Q: How does a small protein grip a surface where exposed strands and loops mix aromatic rings with charged side chains? That is the problem posed by this site on a carboxypeptidase regulatory-like domain-containing protein from Natronospirillum.

The target sequence is: MKTLMQLASTGLLALALALPAAALDYWSGGVGSEARAEAPTDYNTTFEFFERSGSFLAGVEVRLTDGNGDVLLETTSTGPWLMVNLDEGAYRIEATRESTGEVQRVRFNVASGQQEKYGLRFME

The starting 66-residue minibinder is: DEITVSDEDQKEANKIYNKVKEKYPDKDDKDRFLVYFDSDDDGRYLTVGRLDKNGNFSLVDKYKLK

Predicted structure:
Amino acid sequence: MKTLMQLASTGLLALALALPAAALDYWSGGVGSEARAEAPTDYNTTFEFFERSGSFLAGVEVRLTDGNGDVLLETTSTGPWLMVNLDEGAYRIEATRESTGEVQRVRFNVASGQQEKYGLRFME
Amino acid sequence: DEITVSDEDQKEANKIYNKVKEKYPDKDDKDRFLVYFDSDDDGRYLTVGRLDKNGNFSLVDKYKLK
Repeated sequence: MKTLMQLASTGLLALALALPAAALDYWSGGVGSEARAEAPTDYNTTFEFFERSGSFLAGVEVRLTDGNGDVLLETTSTGPWLMVNLDEGAYRIEATRESTGEVQRVRFNVASGQQEKYGLRFME
Repeated sequence: DEITVSDEDQKEANKIYNKVKEKYPDKDDKDRFLVYFDSDDDGRYLTVGRLDKNGNFSLVDKYKLK
């Protein structure tokens, strides 16, 4: 009879594969007034991107990390808005304008039951 | 450089941002008000800008944050 005891050792490798790779749910958009009027209202955190002139921007690379330094989201905005739902806690956003390489960095907090909105103005 | 928003600053910023956007919703890509975090050697600010229908940007107000 074949012994299955050697298969128990492979369980340790499976544990390493259990690291969460869950992407944070997000929404990006808002190109044009109709899209902005139809934007979702069930996210608690909104980032709004625009340039020095006040024109709305898309193509902002976002890296969002929590207070432990874990990366929650890496994406590129498809409009002037990027929306996420965040639990109460401390966070950091690093937003890079793809066309120029300019970076905006903000440390912020999310409070329970609050909606948070952050305007980021890119000067280049 | 990096902007850190304290709890007090965040509450004031959210109040000002929501008041501006509620009164002046963005209907066009121009002819709108903009609210954003800004800083200089003297401090940190919540800044309100105006983009008029001709595309001219001007500073309307700055609120020094604590």

A: It has to cover greasy surfaces while giving any polar groups it buries a partner to replace water. All structures and binding outcomes here are predictions from modelled complexes, not measurements.

Q: Each trial is compared with the working design, the best so far. Does p.Leu51Ile strengthen the binder's hold on the target?

A: No, predicted binding stays roughly where it was. On the binder's second strand, either isomer rests against target Gly54, so moving the branch seems to matter little. Leu51 stays.

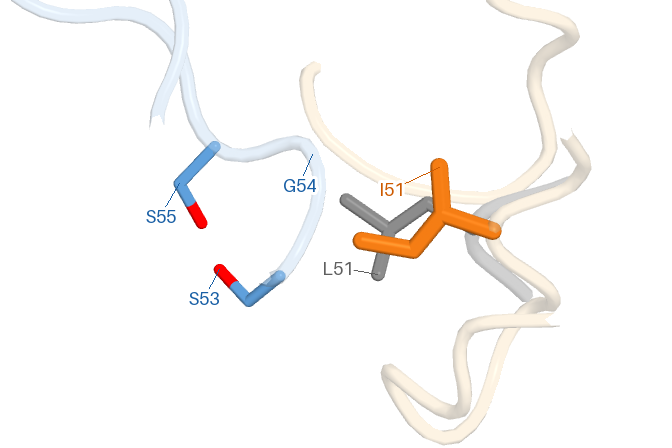
p.Leu51Ile near target Ser53, Gly54 and Ser55, with the old side chain gray, the new one orange and the target's residues blue. The close-ups each come from a single predicted structure, whose polar contacts are dashed; the text counts only contacts that most of the models share.

Q: How does p.Phe57His compare with the working design in affinity?

A: It matches it closely in the prediction. Phe57, on the binder's third strand, lies against target Ser53, Gly54 and Arg121. Histidine keeps the Ser53 contact and trades the others for a hydrogen bond to the backbone of target Arg52, apparently an even exchange. The swap is not kept.

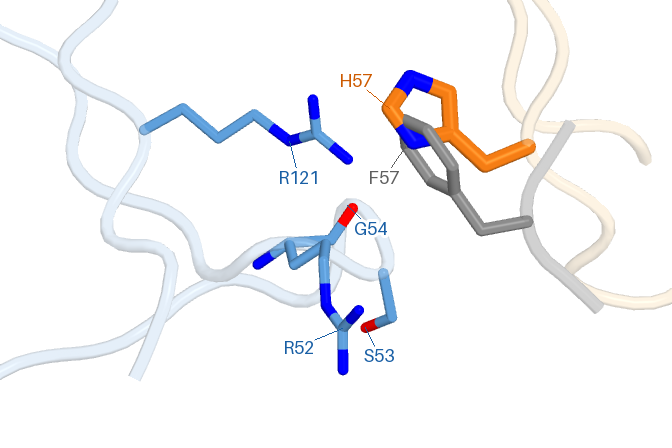
p.Phe57His with target Arg52, Ser53, Gly54 and Arg121.

Q: True or false: p.Leu34Gln would boost affinity.

A: False; predicted affinity goes down. Leu34, on the binder's first strand, packs against target Phe50. The variant has no reliable modelled position, but a polar amide is plausibly a poorer cover for that ring.

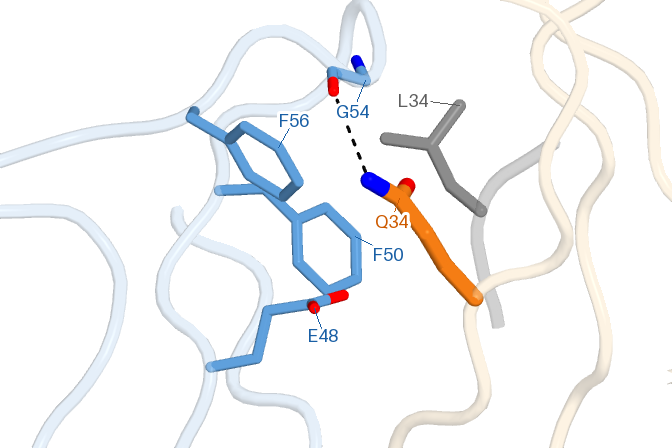
p.Leu34Gln with target Glu48, Phe50, Gly54 and Phe56.

Q: How would you characterise the impact of p.Asn14Ala on the bound state?

A: The modelled bound state is destabilised. Asn14 reaches from the binder's helix to touch and hydrogen-bond with target Glu116. Alanine's methyl group cannot make that bond, a likely cost, although the variant's placement is uncertain.

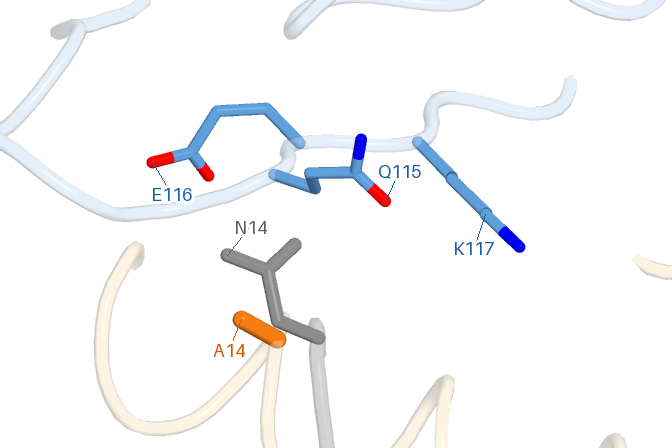
p.Asn14Ala laid onto the earlier design's pose, near target Gln115, Glu116 and Lys117.

Q: Does p.Phe37Ile tighten the binder's grip?

A: No, binding is predicted to weaken. Phe37, on the binder's first strand, leans on target Tyr118. Isoleucine is also hydrophobic but has no flat face to offer that ring. With no dependable model of the complex, this remains an inference.

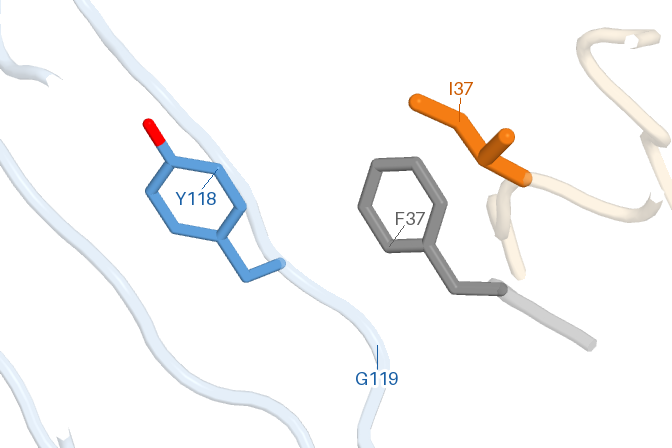
p.Phe37Ile with target Tyr118 and Gly119.

Q: Where does p.Leu34Ile stand against the working design?

A: Its predicted affinity falls short. The docking is unclear, but isoleucine branches nearer the backbone and may reach target Phe50 less well than leucine. Together with the glutamine result, this suggests that shape matters as well as greasiness.

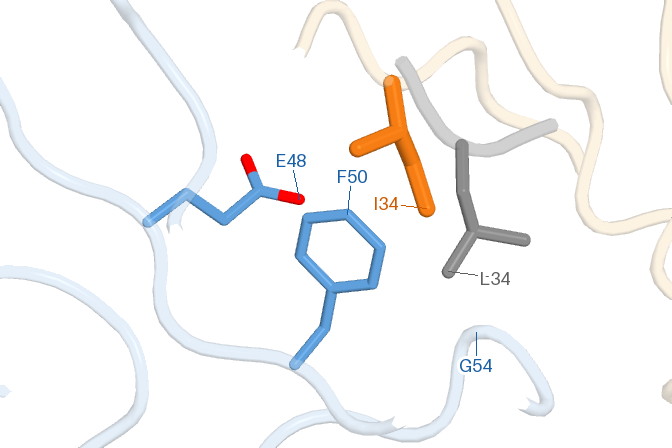
p.Leu34Ile with target Glu48, Phe50 and Gly54.

Q: True or false: p.Arg32Ile would raise affinity.

A: False; computed affinity drops. Arg32, on the binder's first strand, hydrogen-bonds to the backbone of target Gly54 and lies against target Phe56. Isoleucine is shorter and has no side-chain donor, so it probably cannot do both jobs. Its own contacts are unresolved.

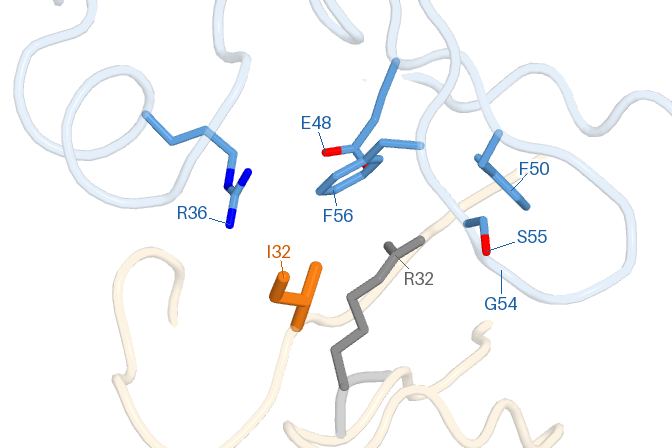
p.Arg32Ile with target Arg36, Gly54, Ser55 and Phe56.

Q: What does p.Arg32Glu do to the bound state?

A: It is predicted to destabilise it, and again no trustworthy arrangement emerges. Glutamate is polar, but its carboxylate cannot donate a hydrogen bond to a backbone carbonyl. Both replacements lack arginine's reach and donors, which may explain the shared outcome. Arg32 stays.

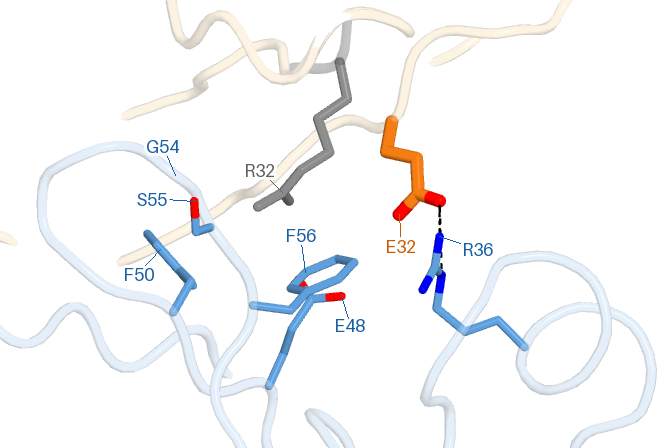
p.Arg32Glu with target Arg36, Glu48, Gly54 and Phe56.

Q: Does p.Tyr36Gly strengthen binding?

A: No, predicted binding gets much weaker. Tyr36, on the binder's first strand, covers target Phe50, Gly119 and Arg121 and hydrogen-bonds to that arginine. The variant cannot be placed with confidence, but glycine removes the whole side chain and may also loosen the strand.

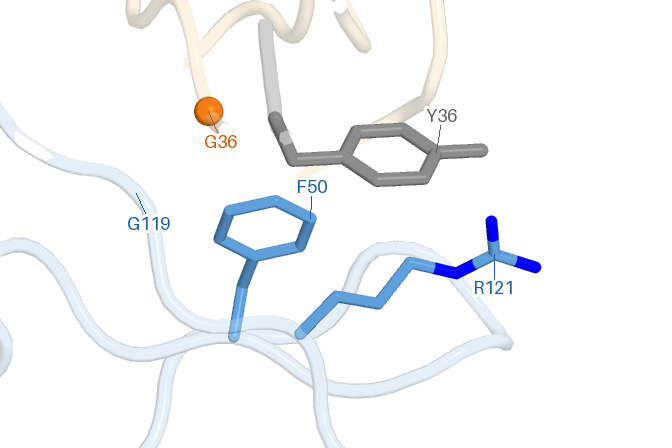
p.Tyr36Gly with target Phe50, Gly119 and Arg121.

Q: How does p.Asn14His/p.Tyr36Gln compare with the working design?

A: It falls short in the prediction, with no well-defined binding geometry. Histidine may fit target Glu116 less well than asparagine, while glutamine gives up the ring that covers target Phe50. Either swap or both could be responsible, and the starting sequence remains the working design.

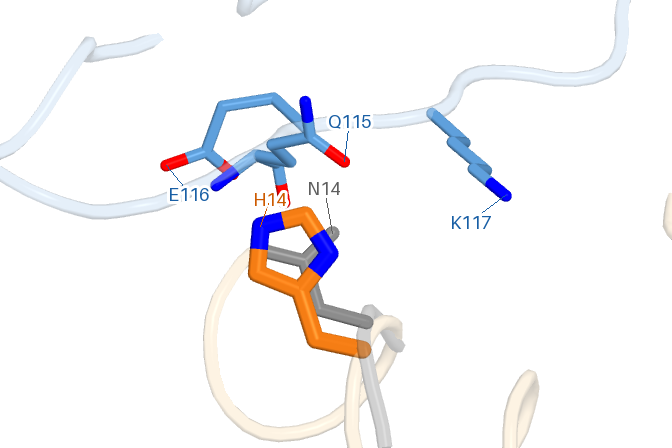
p.Asn14His laid onto the earlier design's pose, beside target Gln115, Glu116 and Lys117.

Q: True or false: p.Leu34Phe/p.Leu59Ile would boost affinity.

A: True, predicted affinity goes up sharply. Where Leu34 packs only on target Phe50, Phe34 also reaches target Glu48, Gly54 and Phe56. On the third strand, Leu59 has no lasting target contact and Ile59 just grazes target Arg121. Binder Phe57 also gains contact with target Phe50.

A broad ring plausibly fills this aromatic patch better than leucine, isoleucine or glutamine, but neither swap is tested alone, so the gain belongs to the pair. Both enter the working design.

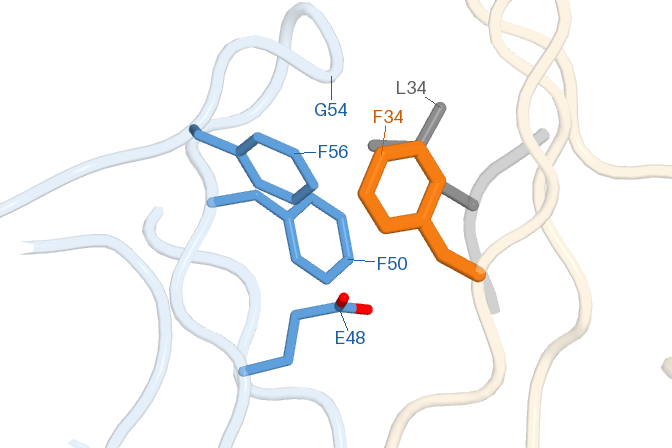
p.Leu34Phe with target Glu48, Phe50, Gly54 and Phe56.

Q: How would you characterise the effect of p.Tyr36Trp on the bound state?

A: The modelled bound state is stabilised. Tryptophan covers target Phe50, Gly119 and Arg121 as tyrosine does, but without the hydrogen bond to Arg121. Read alongside glycine, this suggests that aromatic surface matters more here than the hydroxyl.

Other shifts may contribute. Binder Asp28 gains a hydrogen bond to target Ser33 and a salt bridge to target Arg36, while some contacts lapse, including a backbone hydrogen bond from binder Phe37 to target Gly119. Trp36 is carried forward.

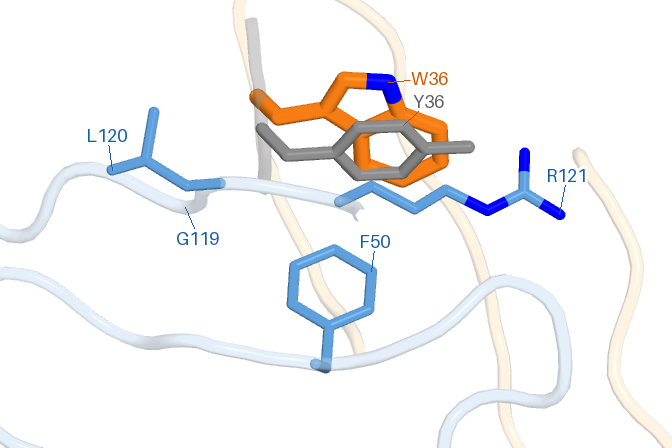
p.Tyr36Trp with target Phe50, Gly119, Leu120 and Arg121.

Q: Does p.Val5Leu strengthen the binder's hold?

A: No, binding is predicted to be far weaker. Val5, in the binder's N-terminal loop, makes backbone hydrogen bonds to target Arg107 and Asn109. Leucine keeps the first and touches target Phe108, but the Asn109 bond disappears, as do those from binder Asn14 to target Glu116 and binder Asp28 to target Ser33. The longer side chain may nudge the binder out of its best fit.

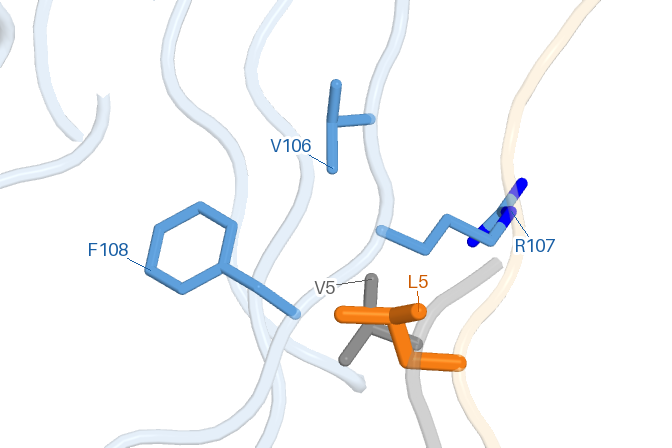
p.Val5Leu with target Val106, Arg107 and Phe108.

Q: How does p.Gln10Arg measure up to the working design?

A: It outperforms it in predicted affinity. Gln10, on the binder's helix, touches and hydrogen-bonds with target Tyr118 in the working design. Arginine instead lies against target Glu116 and forms a salt bridge, a charge pairing that probably helps. Binder Val5 gains contact with target Tyr118 and binder Arg32 regains its bond to target Gly54, although binder Asp7 loses its bond to target Asn109. Arg10 joins the working design.

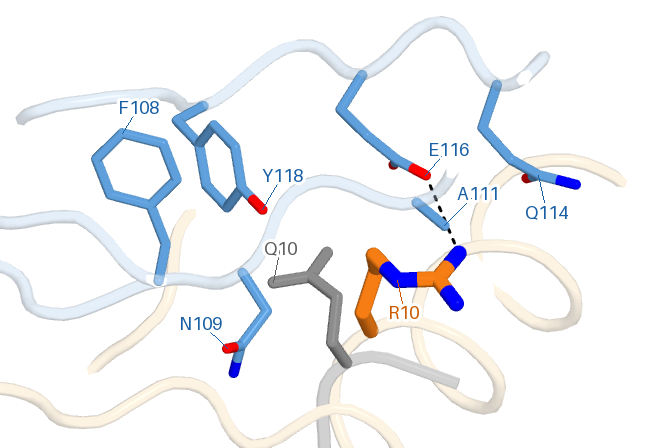
p.Gln10Arg with target Asn109, Ala111, Glu116 and Tyr118.

Q: True or false: with Arg10 in place, p.Val5Leu would raise affinity.

A: False; computed affinity goes down. This time leucine keeps both backbone bonds and valine's contacts with target Phe108 and Tyr118, and adds target Val106. Farther off, binder Asp28 loses its salt bridge to target Arg36, and binder Arg32 comes close to that like charge. The local contacts do not explain the loss, but both leucine trials fit the idea that extra bulk here disturbs the wider interface. Val5 stays.

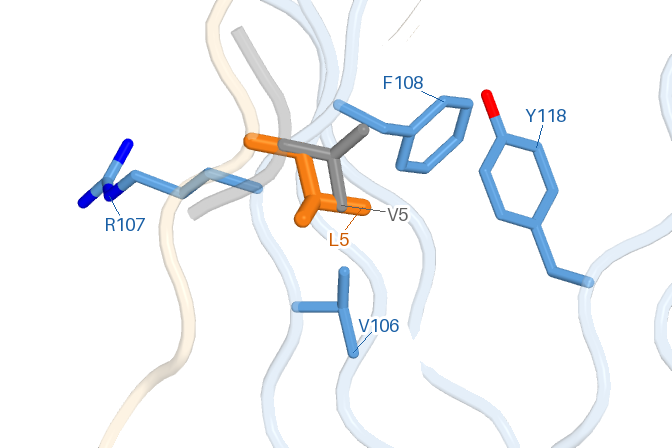
p.Val5Leu with target Val106, Arg107, Phe108 and Tyr118.

Q: What is the impact of p.Thr4Trp on the bound state?

A: Its predicted stability is essentially unaltered. Thr4, in the binder's N-terminal loop, touches target Arg107, and tryptophan extends that to target Phe108 and Asn109. Binder Asp7 regains a hydrogen bond to target Asn109 as binder Val5 loses its own. The extra surface brings no clear benefit, so Thr4 stays.

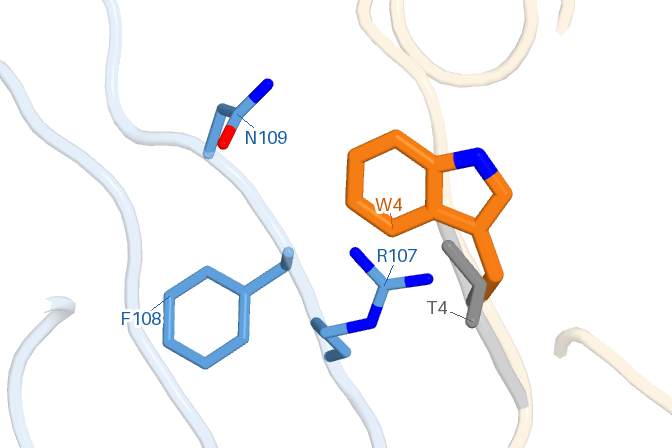
p.Thr4Trp with target Arg107, Phe108 and Asn109.

Q: Does p.Arg32Pro/p.Phe37Leu improve the hold on the target?

A: No, predicted binding weakens greatly. Neither new residue keeps a stable target contact, so the links from position 32 to target Gly54 and Phe56 and from position 37 to target Tyr118 are gone. The binder shifts, and its Asp28 loses the salt bridge to target Arg36. Proline may also distort the strand. Single swaps at both positions fare poorly too, but the share of each here is unknown.

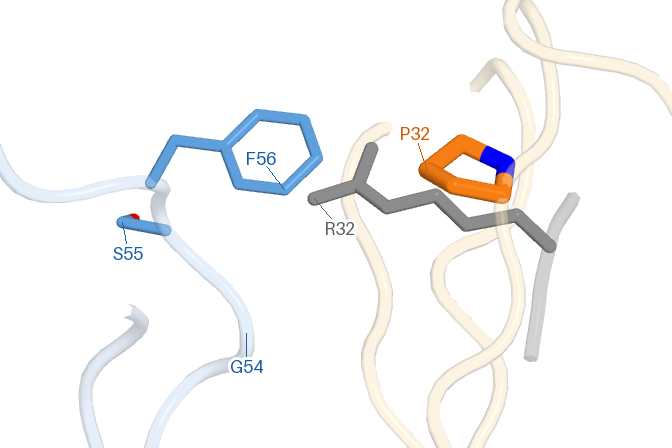
p.Arg32Pro with target Gly54, Ser55 and Phe56.

Q: How does p.Val35Trp compare with the working design?

A: It falls far short in the prediction. Val35, on the binder's first strand, makes a backbone hydrogen bond with target Gly119. Tryptophan loses it and only brushes target Lys117 and Gly119. Binder Val5 also lets go of target Tyr118, and binder Asp28 of target Ser33 and Arg36. The bulky ring probably keeps the strands from pairing closely.

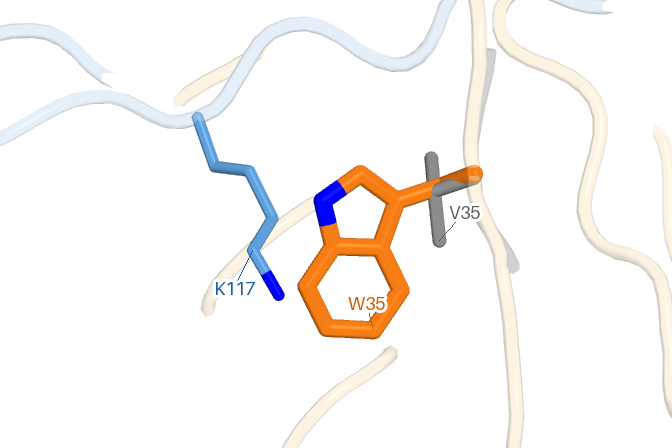
p.Val35Trp beside target Lys117.

Q: Which design comes out best overall?

A: The one carrying p.Gln10Arg/p.Leu34Phe/p.Tyr36Trp/p.Leu59Ile. It is predicted to bind far better than the start, and its interface is modelled with confidence.

Its sequence is: DEITVSDEDRKEANKIYNKVKEKYPDKDDKDRFFVWFDSDDDGRYLTVGRLDKNGNFSIVDKYKLK

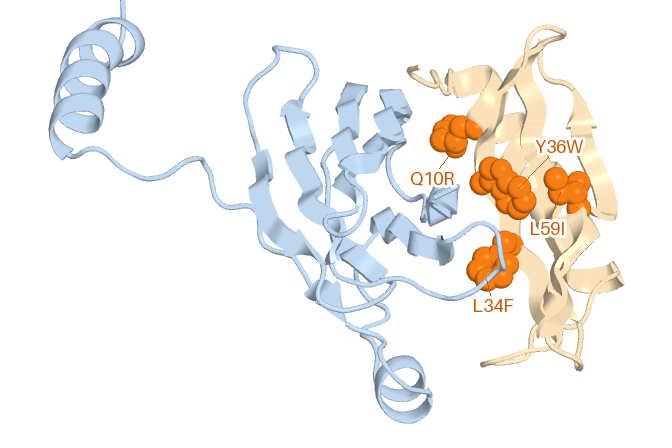
The whole final complex, with the target pale blue, the binder pale orange and the side chains that differ from the start as orange spheres.

Q: What does this target want from a binder?

A: The predictions favor aromatic side chains along the binder's first strand: Phe34 and Trp36 around target Phe50, and Phe37 against target Tyr118. Phe34's support comes from a paired swap with Ile59. They also favor compact valines at binder positions 5 and 35, where the backbone bonds to target Arg107, Asn109 and Gly119.

Around these, the preferred polar groups have specific partners. Binder Arg10 and Asn14 meet target Glu116, and binder Arg32 reaches the backbone of target Gly54. The modelled salt bridges from binder Glu2 to target Arg92 and Arg107, and from binder Asp28 and Asp29 to target Arg36, are not tested directly.

Binder positions 4, 51 and 57 tolerate the swaps tried without a clear gain. The predictions argue against giving up the rings at 36 and 37, placing glutamine or isoleucine at 34, removing the hydrogen-bond donors at 14 and 32, or adding bulk at 5 and 35.